Side-chain swaps in a minibinder against Helicobacter shikimate kinase

A helical phenylalanine stands at the centre of this site on Helicobacter shikimate kinase, where the first and third helices of a 64-residue minibinder converge. All structures and binding outcomes described here were computed, and none was measured.

Target sequence: MMGIKSASTKDNIILIGFMGSGKSSIGEFLSRKISYDFIDSDKKISEITKLSISEIFHLYGEQYFRILEKDFITQYKNIKKHIIATGGGMPIFNDVRGMGKIFFLKADFEVLYHRICNTNTRPLLQNKQKTYEIFMQRQEKYHQSSDYIINANQSIEKITEDILKILNPSSDT

Starting binder: MKKFKSFEFFKKFFERNYDFIEREFGEDFAKEFREAFEELKKNPNSKEVYEKFKELFDLFLLLL

Predicted structure:
Amino acid sequence: MMGIKSASTKDNIILIGFMGSGKSSIGEFLSRKISYDFIDSDKKISEITKLSISEIFHLYGEQYFRILEKDFITQYKNIKKHIIATGGGMPIFNDVRGMGKIFFLKADFEVLYHRICNTNTRPLLQNKQKTYEIFMQRQEKYHQSSDYIINANQSIEKITEDILKILNPSSDT
Amino acid sequence: MKKFKSFEFFKKFFERNYDFIEREFGEDFAKEFREAFEELKKNPNSKEVYEKFKELFDLFLLLL
Repeated sequence: MMGIKSASTKDNIILIGFMGSGKSSIGEFLSRKISYDFIDSDKKISEITKLSISEIFHLYGEQYFRILEKDFITQYKNIKKHIIATGGGMPIFNDVRGMGKIFFLKADFEVLYHRICNTNTRPLLQNKQKTYEIFMQRQEKYHQSSDYIINANQSIEKITEDILKILNPSSDT
Repeated sequence: MKKFKSFEFFKKFFERNYDFIEREFGEDFAKEFREAFEELKKNPNSKEVYEKFKELFDLFLLLL
């Protein structure tokens, strides 16, 4: 039985970026367009442990959560035809290189903050400066961890088109 | 759905994670976050105090 070994984890698509960048929404939309399976890393860790992330921190602390992240990376590094949306901290606290083709969904802070406020409670408005500081601290690491940078100031459809063009550069239609 | 934790939950949460919070989010954020919880314990019926604490906790969770 030949040909099965031609599939590679290099074809996996890894979406990284700050909160509000659309990792899960774009990942779900893209997965339907190319018939890949979609995984959100934080959701998968919660499913495996049967605990919310806050419960993990309460029961076992941060170091245990980072072990779970490393285990996730090790396990999912070798699967095929997946789109993986990482938690915002996964590329900050772990080495995600080797999981697949890594796309940094980069957007302006104001765009991300607006999206966050529209999908979360208004109390985040009082912490905008702190959110901005953490945003600025993380941009270089996201950039260094990525193979491609995508303009995420755009619609889900346009972002998906940009990713597809990188994946299939000979396609003009 | 909405399974909010007791004050004992957050007491243990800070005991286990304060050093991490301070290291990765800065001393000022860590102090503000813990102080918001202490204020919530003193004023558990204040909507403004609850909203402040929830905001910091939600921000912490979103940045993990």

Each mutant was built on and compared with the template, the best design up to that point. Residues belong to the binder unless attributed to the target.

(1) F29Y/F33M/L61M altered F29, which lay against target K130, F33, which had no steady contact, and L61, which met target S54. The swaps left an equally good predicted binder, and the template stood. Y29 only grazed the target, while M61 additionally reached target I53.

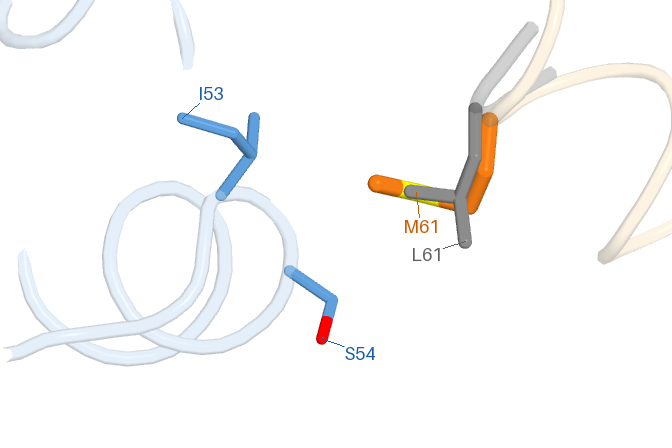
L61M beside target I53 and S54, with the old side chain gray, the new one orange and target residues blue. Only one of the repeated predictions is pictured each time, with dashes for its possible hydrogen bonds; the discussion ignores those that don't recur across predictions.

(2) R23A/L62P/L63M replaced R23, which brushed target E62, and two third-helix leucines: L62 on target M19, and L63 on target F18, M19 and I134, with a backbone hydrogen bond to target R138. Once these were introduced, predicted binding weakened. No reliable pose emerged, possibly because proline distorted the helix end.

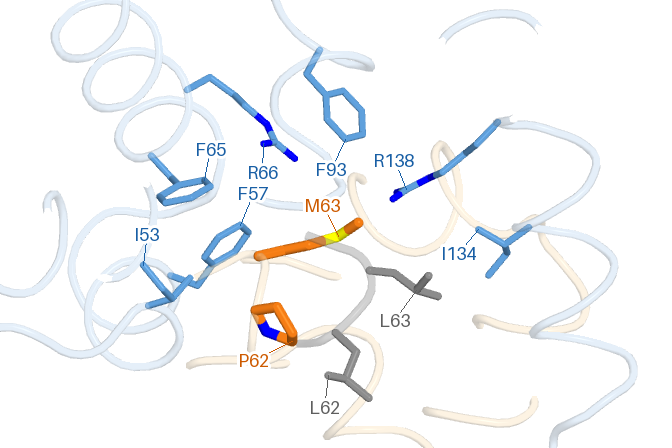
L62P and L63M, laid onto the template's pose, near target F57, I134 and R138.

(3) E55Q removed the charge from a third-helix residue resting on target L124. The modelled complex was about as stable as before, and the swap was not kept. Q55 hydrogen-bonded to target T121, apparently an even trade.

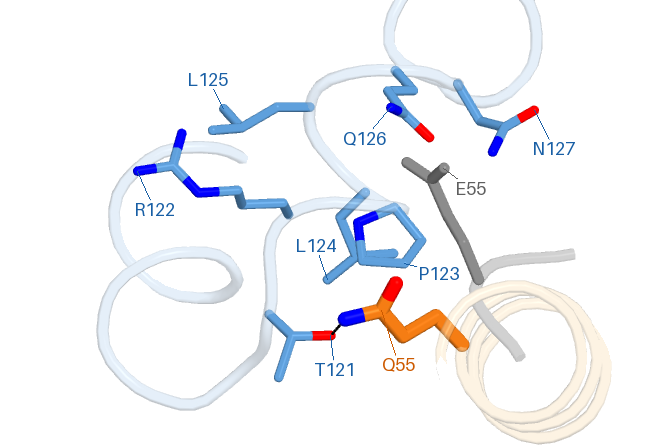
E55Q near target T121, R122 and L124.

(4) F9L/F13Y/N17I changed the first helix, where F9 touched target S54, E55 and H58, F13 lay on target F57, and N17 hydrogen-bonded to the backbone of target F57 and E62. This mutant was predicted to bind less favorably than the template. Its placement was uncertain, but an isoleucine side chain could not have supplied the asparagine's hydrogen bonds.

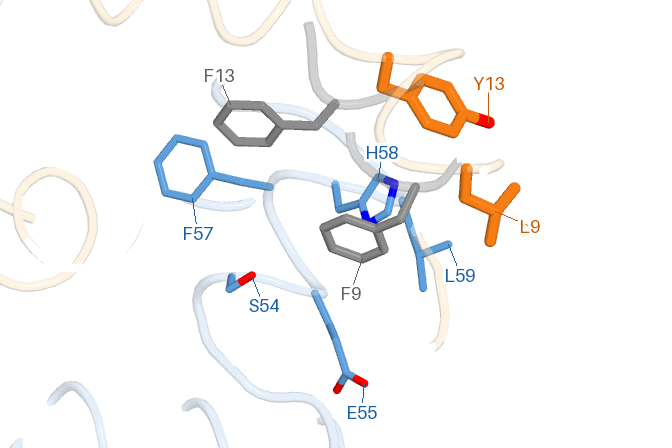
F9L and F13Y near target S54, F57 and H58.

(5) K5H/F9E/F25W altered K5, salt-bridged to target E55, F9 on target H58, and loop residue F25 on target I134. The combination was predicted to be unfavorable and gave no dependable pose. Trading the lysine's positive charge for a nearby carboxylate may have repelled target E55.

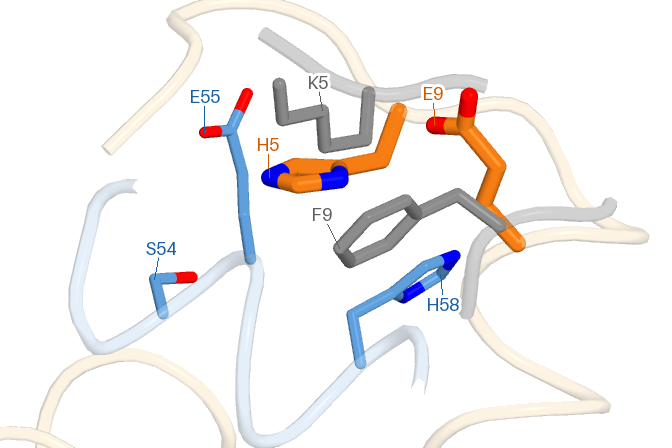
K5H and F9E near target S54, E55 and H58.

(6) F9Y/R16F/E24K again changed F9, together with R16, hydrogen-bonded to the backbone of target H58, and E24, resting on target F93. These swaps rendered the modelled binder less sticky. Without a trustworthy pose the cause remained open, although phenylalanine lacks arginine's hydrogen-bond donors.

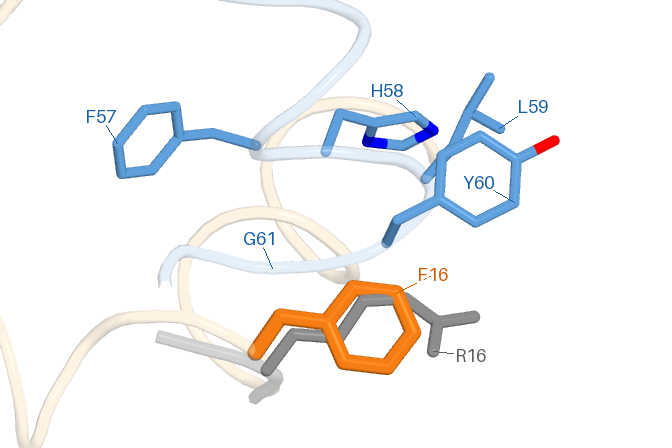
R16F near target H58, L59 and Y60.

(7) N17Q/E55D/L59I lengthened the backbone-binding N17, shortened E55 on target L124, and reshaped L59 on target L124 and N127. They left a weaker predicted binder with no settled pose. Even conservative swaps may have upset a close fit, perhaps by displacing the amide at position 17.

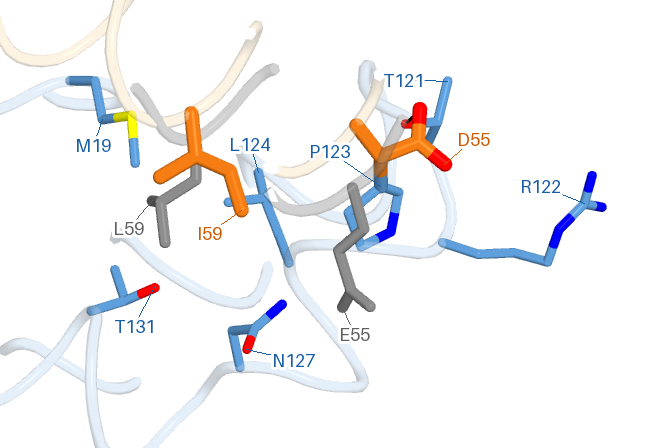
E55D and L59I near target R122, L124 and N127.

(8) F20Y/E55D/L61M added a hydroxyl to F20, which sat against target F57, E62 and F93, and revisited E55 on target L124 and L61 on target S54. With these in place, the binder was predicted to be tighter and became the template. Y20 kept the ring's packing and hydrogen-bonded to target R66, D55 formed a salt bridge with target R122, and M61 reached target I53. The new polar pairings plausibly helped, though no swap was tested alone.

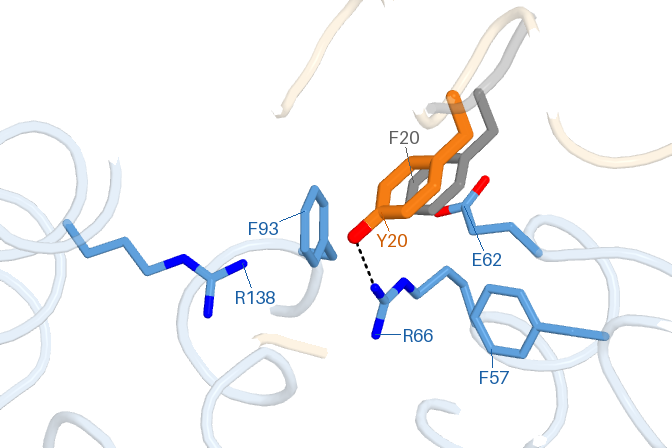
F20Y among target F57, E62, R66 and F93.

(9) N17G/E24W/M61T removed the side chain bonded to the backbone of target F57 and E62, enlarged E24 on target F93, and shortened M61 on target I53 and S54. The modelled complex was greatly destabilized and had no credible pose. Glycine may have cost both hydrogen bonding and helix stability.

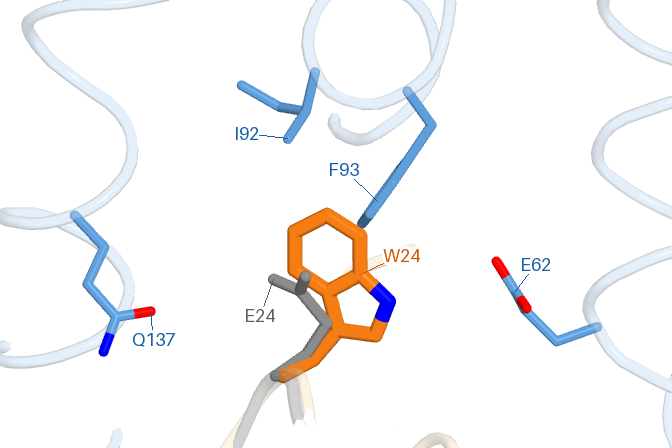
E24W, laid onto the template's pose, near target E62, I92 and F93.

(10) F4K/F9V/R16H changed F4, which had no steady contact, F9 on target S54, E55 and H58, and R16, now hydrogen-bonded to the backbone of target H58 and L59. The mutant was computed to bind about as favorably as the template, which was retained. V9 still touched target H58 and H16 bonded to the backbone of target L59, suggesting that smaller residues could suffice.

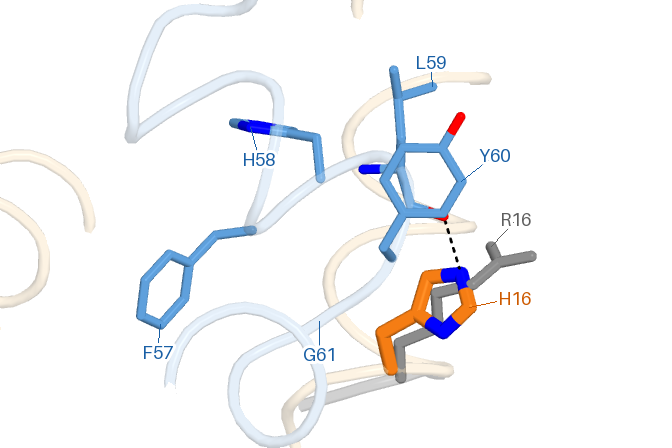
R16H near target H58, L59, Y60 and G61.

(11) R16M/N17H/F60Y replaced the neighboring backbone-binding residues R16 and N17, along with F60 on target F57. The set was computed to be strongly unfavorable. No convincing pose was found, and disrupted hydrogen bonding along target F57 to E62 was a plausible cause.

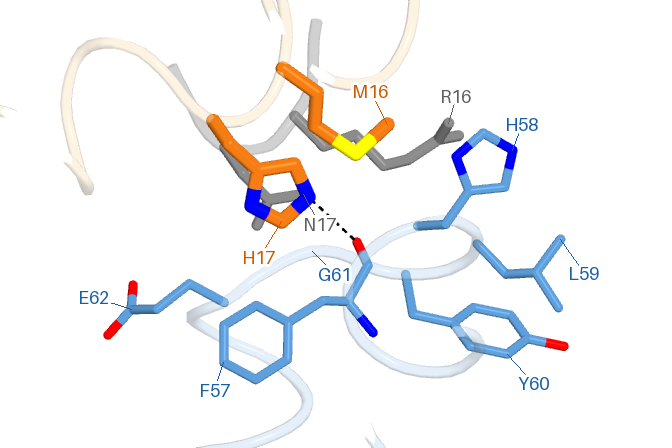
R16M and N17H near target F57, H58, L59 and E62.

(12) F25E put a charge in the loop, where F25 lay against target K130 and I134 and made a backbone hydrogen bond to the former. This swap alone made the modelled binder far less sticky, with no reliable pose. The site probably needed nonpolar packing, which a carboxylate could not provide despite the nearby lysine.

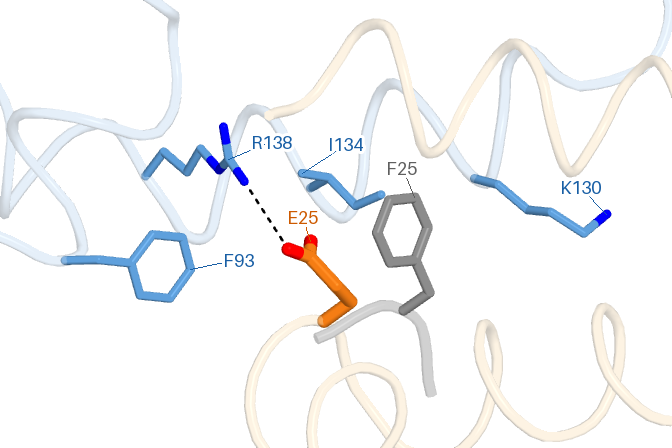
F25E near target F93, K130 and I134.

(13) R16H, on its own, replaced the arginine bonded to the backbone of target H58 and L59. It left an equally good predicted binder and was not adopted. H16 bonded to the backbone of target H58 and still lay along target L59, Y60 and G61, so hydrogen bonding seemed to matter more than charge.

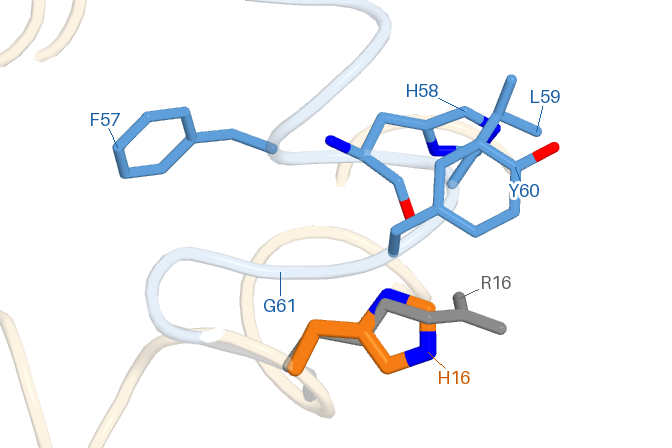
R16H alongside target H58, L59, Y60 and G61.

(14) L64A trimmed the terminal residue, which touched target F57 and shared a backbone hydrogen bond with target G89. Predicted binding tightened, and this mutant became the template. A64 still met target F57, its backbone bonded to target R66 instead, and M61 gained contact with target F57. The smaller side chain may have let the terminus settle more closely.

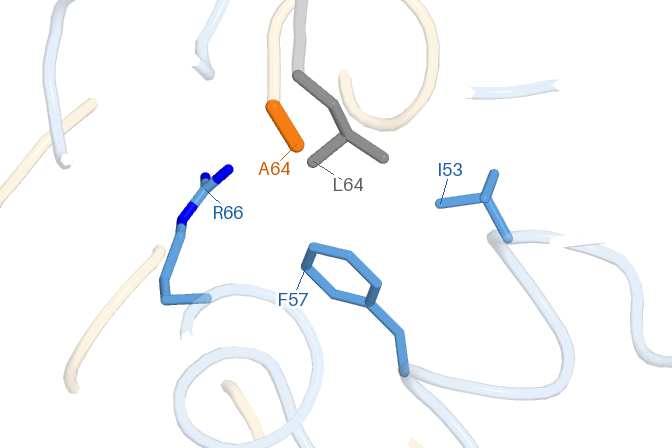
L64A near target I53, F57 and R66.

(15) L59A shortened the third-helix leucine resting on target N127. It destabilized the modelled complex. A59 only skimmed target L125, and F25 and F29 lost their packing against target K130, so the leucine probably supported this whole edge of the interface.

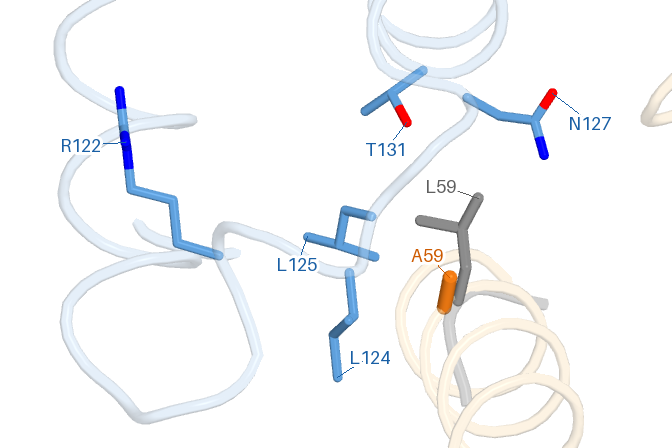
L59A near target L124, L125 and N127.

(16) F9V/E51D/F60V shrank F9 on target H58, E51, which had no steady contact, and F60 on target F57. This mutant was predicted to bind far more favorably and became the template. V9 stayed on target H58, D51 grazed target R122, V60 made no steady contact, and L62 gained target P123. These contacts did not explain so large a gain, although relief of crowding was possible.

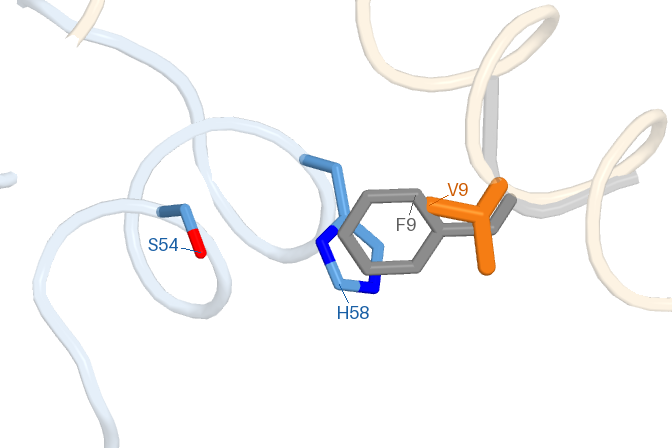
F9V near target S54 and H58.

(17) K2R/R16K/D58E changed K2, which had no steady contact, R16, bonded to the backbone of target H58 and L59, and D58 on target P123. The swaps were predicted to be unfavorable. E58 stayed on target P123, but K16 packed without hydrogen bonding, and Y20 lost its bond to target R66. These polar losses may have accounted for the decline.

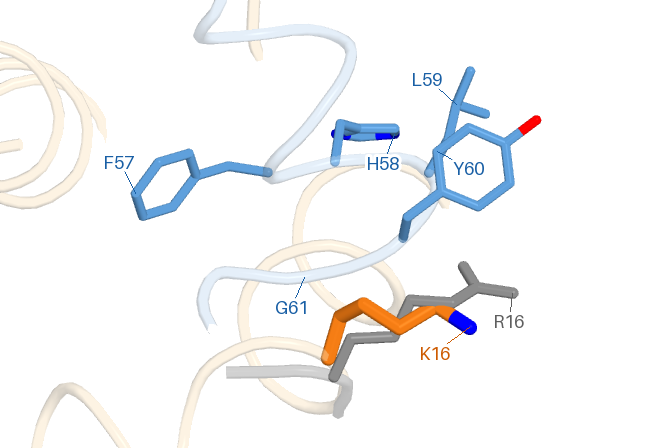
R16K near target H58, L59, Y60 and G61.

Mutant 16 was the best design overall, predicted to bind far better than the start and with a confidently modelled interface. It carried F9V/F20Y/E51D/E55D/F60V/L61M/L64A.

Final binder: MKKFKSFEVFKKFFERNYDYIEREFGEDFAKEFREAFEELKKNPNSKEVYDKFKDLFDLVMLLA

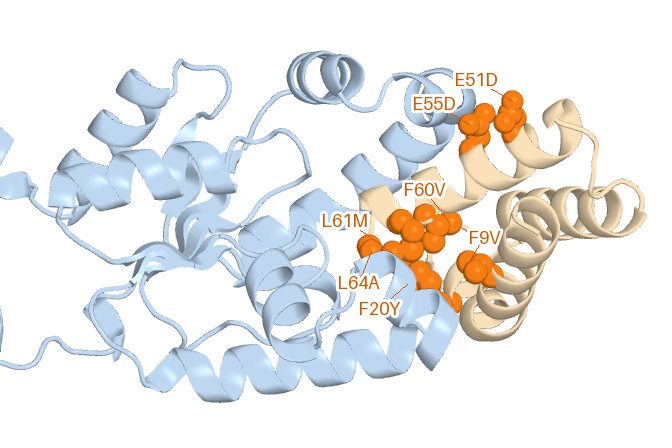
The final complex, with the target pale blue, the binder pale orange and side chains that differ from the start as orange spheres.

The predictions favored a binder that surrounded target F57 with F13, N17, Y20, M61 and a small terminal alanine. Nonpolar side chains suited the neighboring surface: F25 against target K130 and I134, L59 beside target N127, and L62 and L63 over target M19. Valine sufficed at positions 9 and 60. The favored polar contacts came from arginine or histidine at 16 and asparagine at 17 to the target backbone, from Y20 to target R66, and from D55 to target R122.

The clearest swaps to avoid were glutamate at 25 and alanine at 59, each unfavorable in the models on its own. Every mutant that replaced N17, or put phenylalanine, methionine or lysine at 16, was also predicted to bind worse, as was the one with proline at 62, although these swaps always came with others.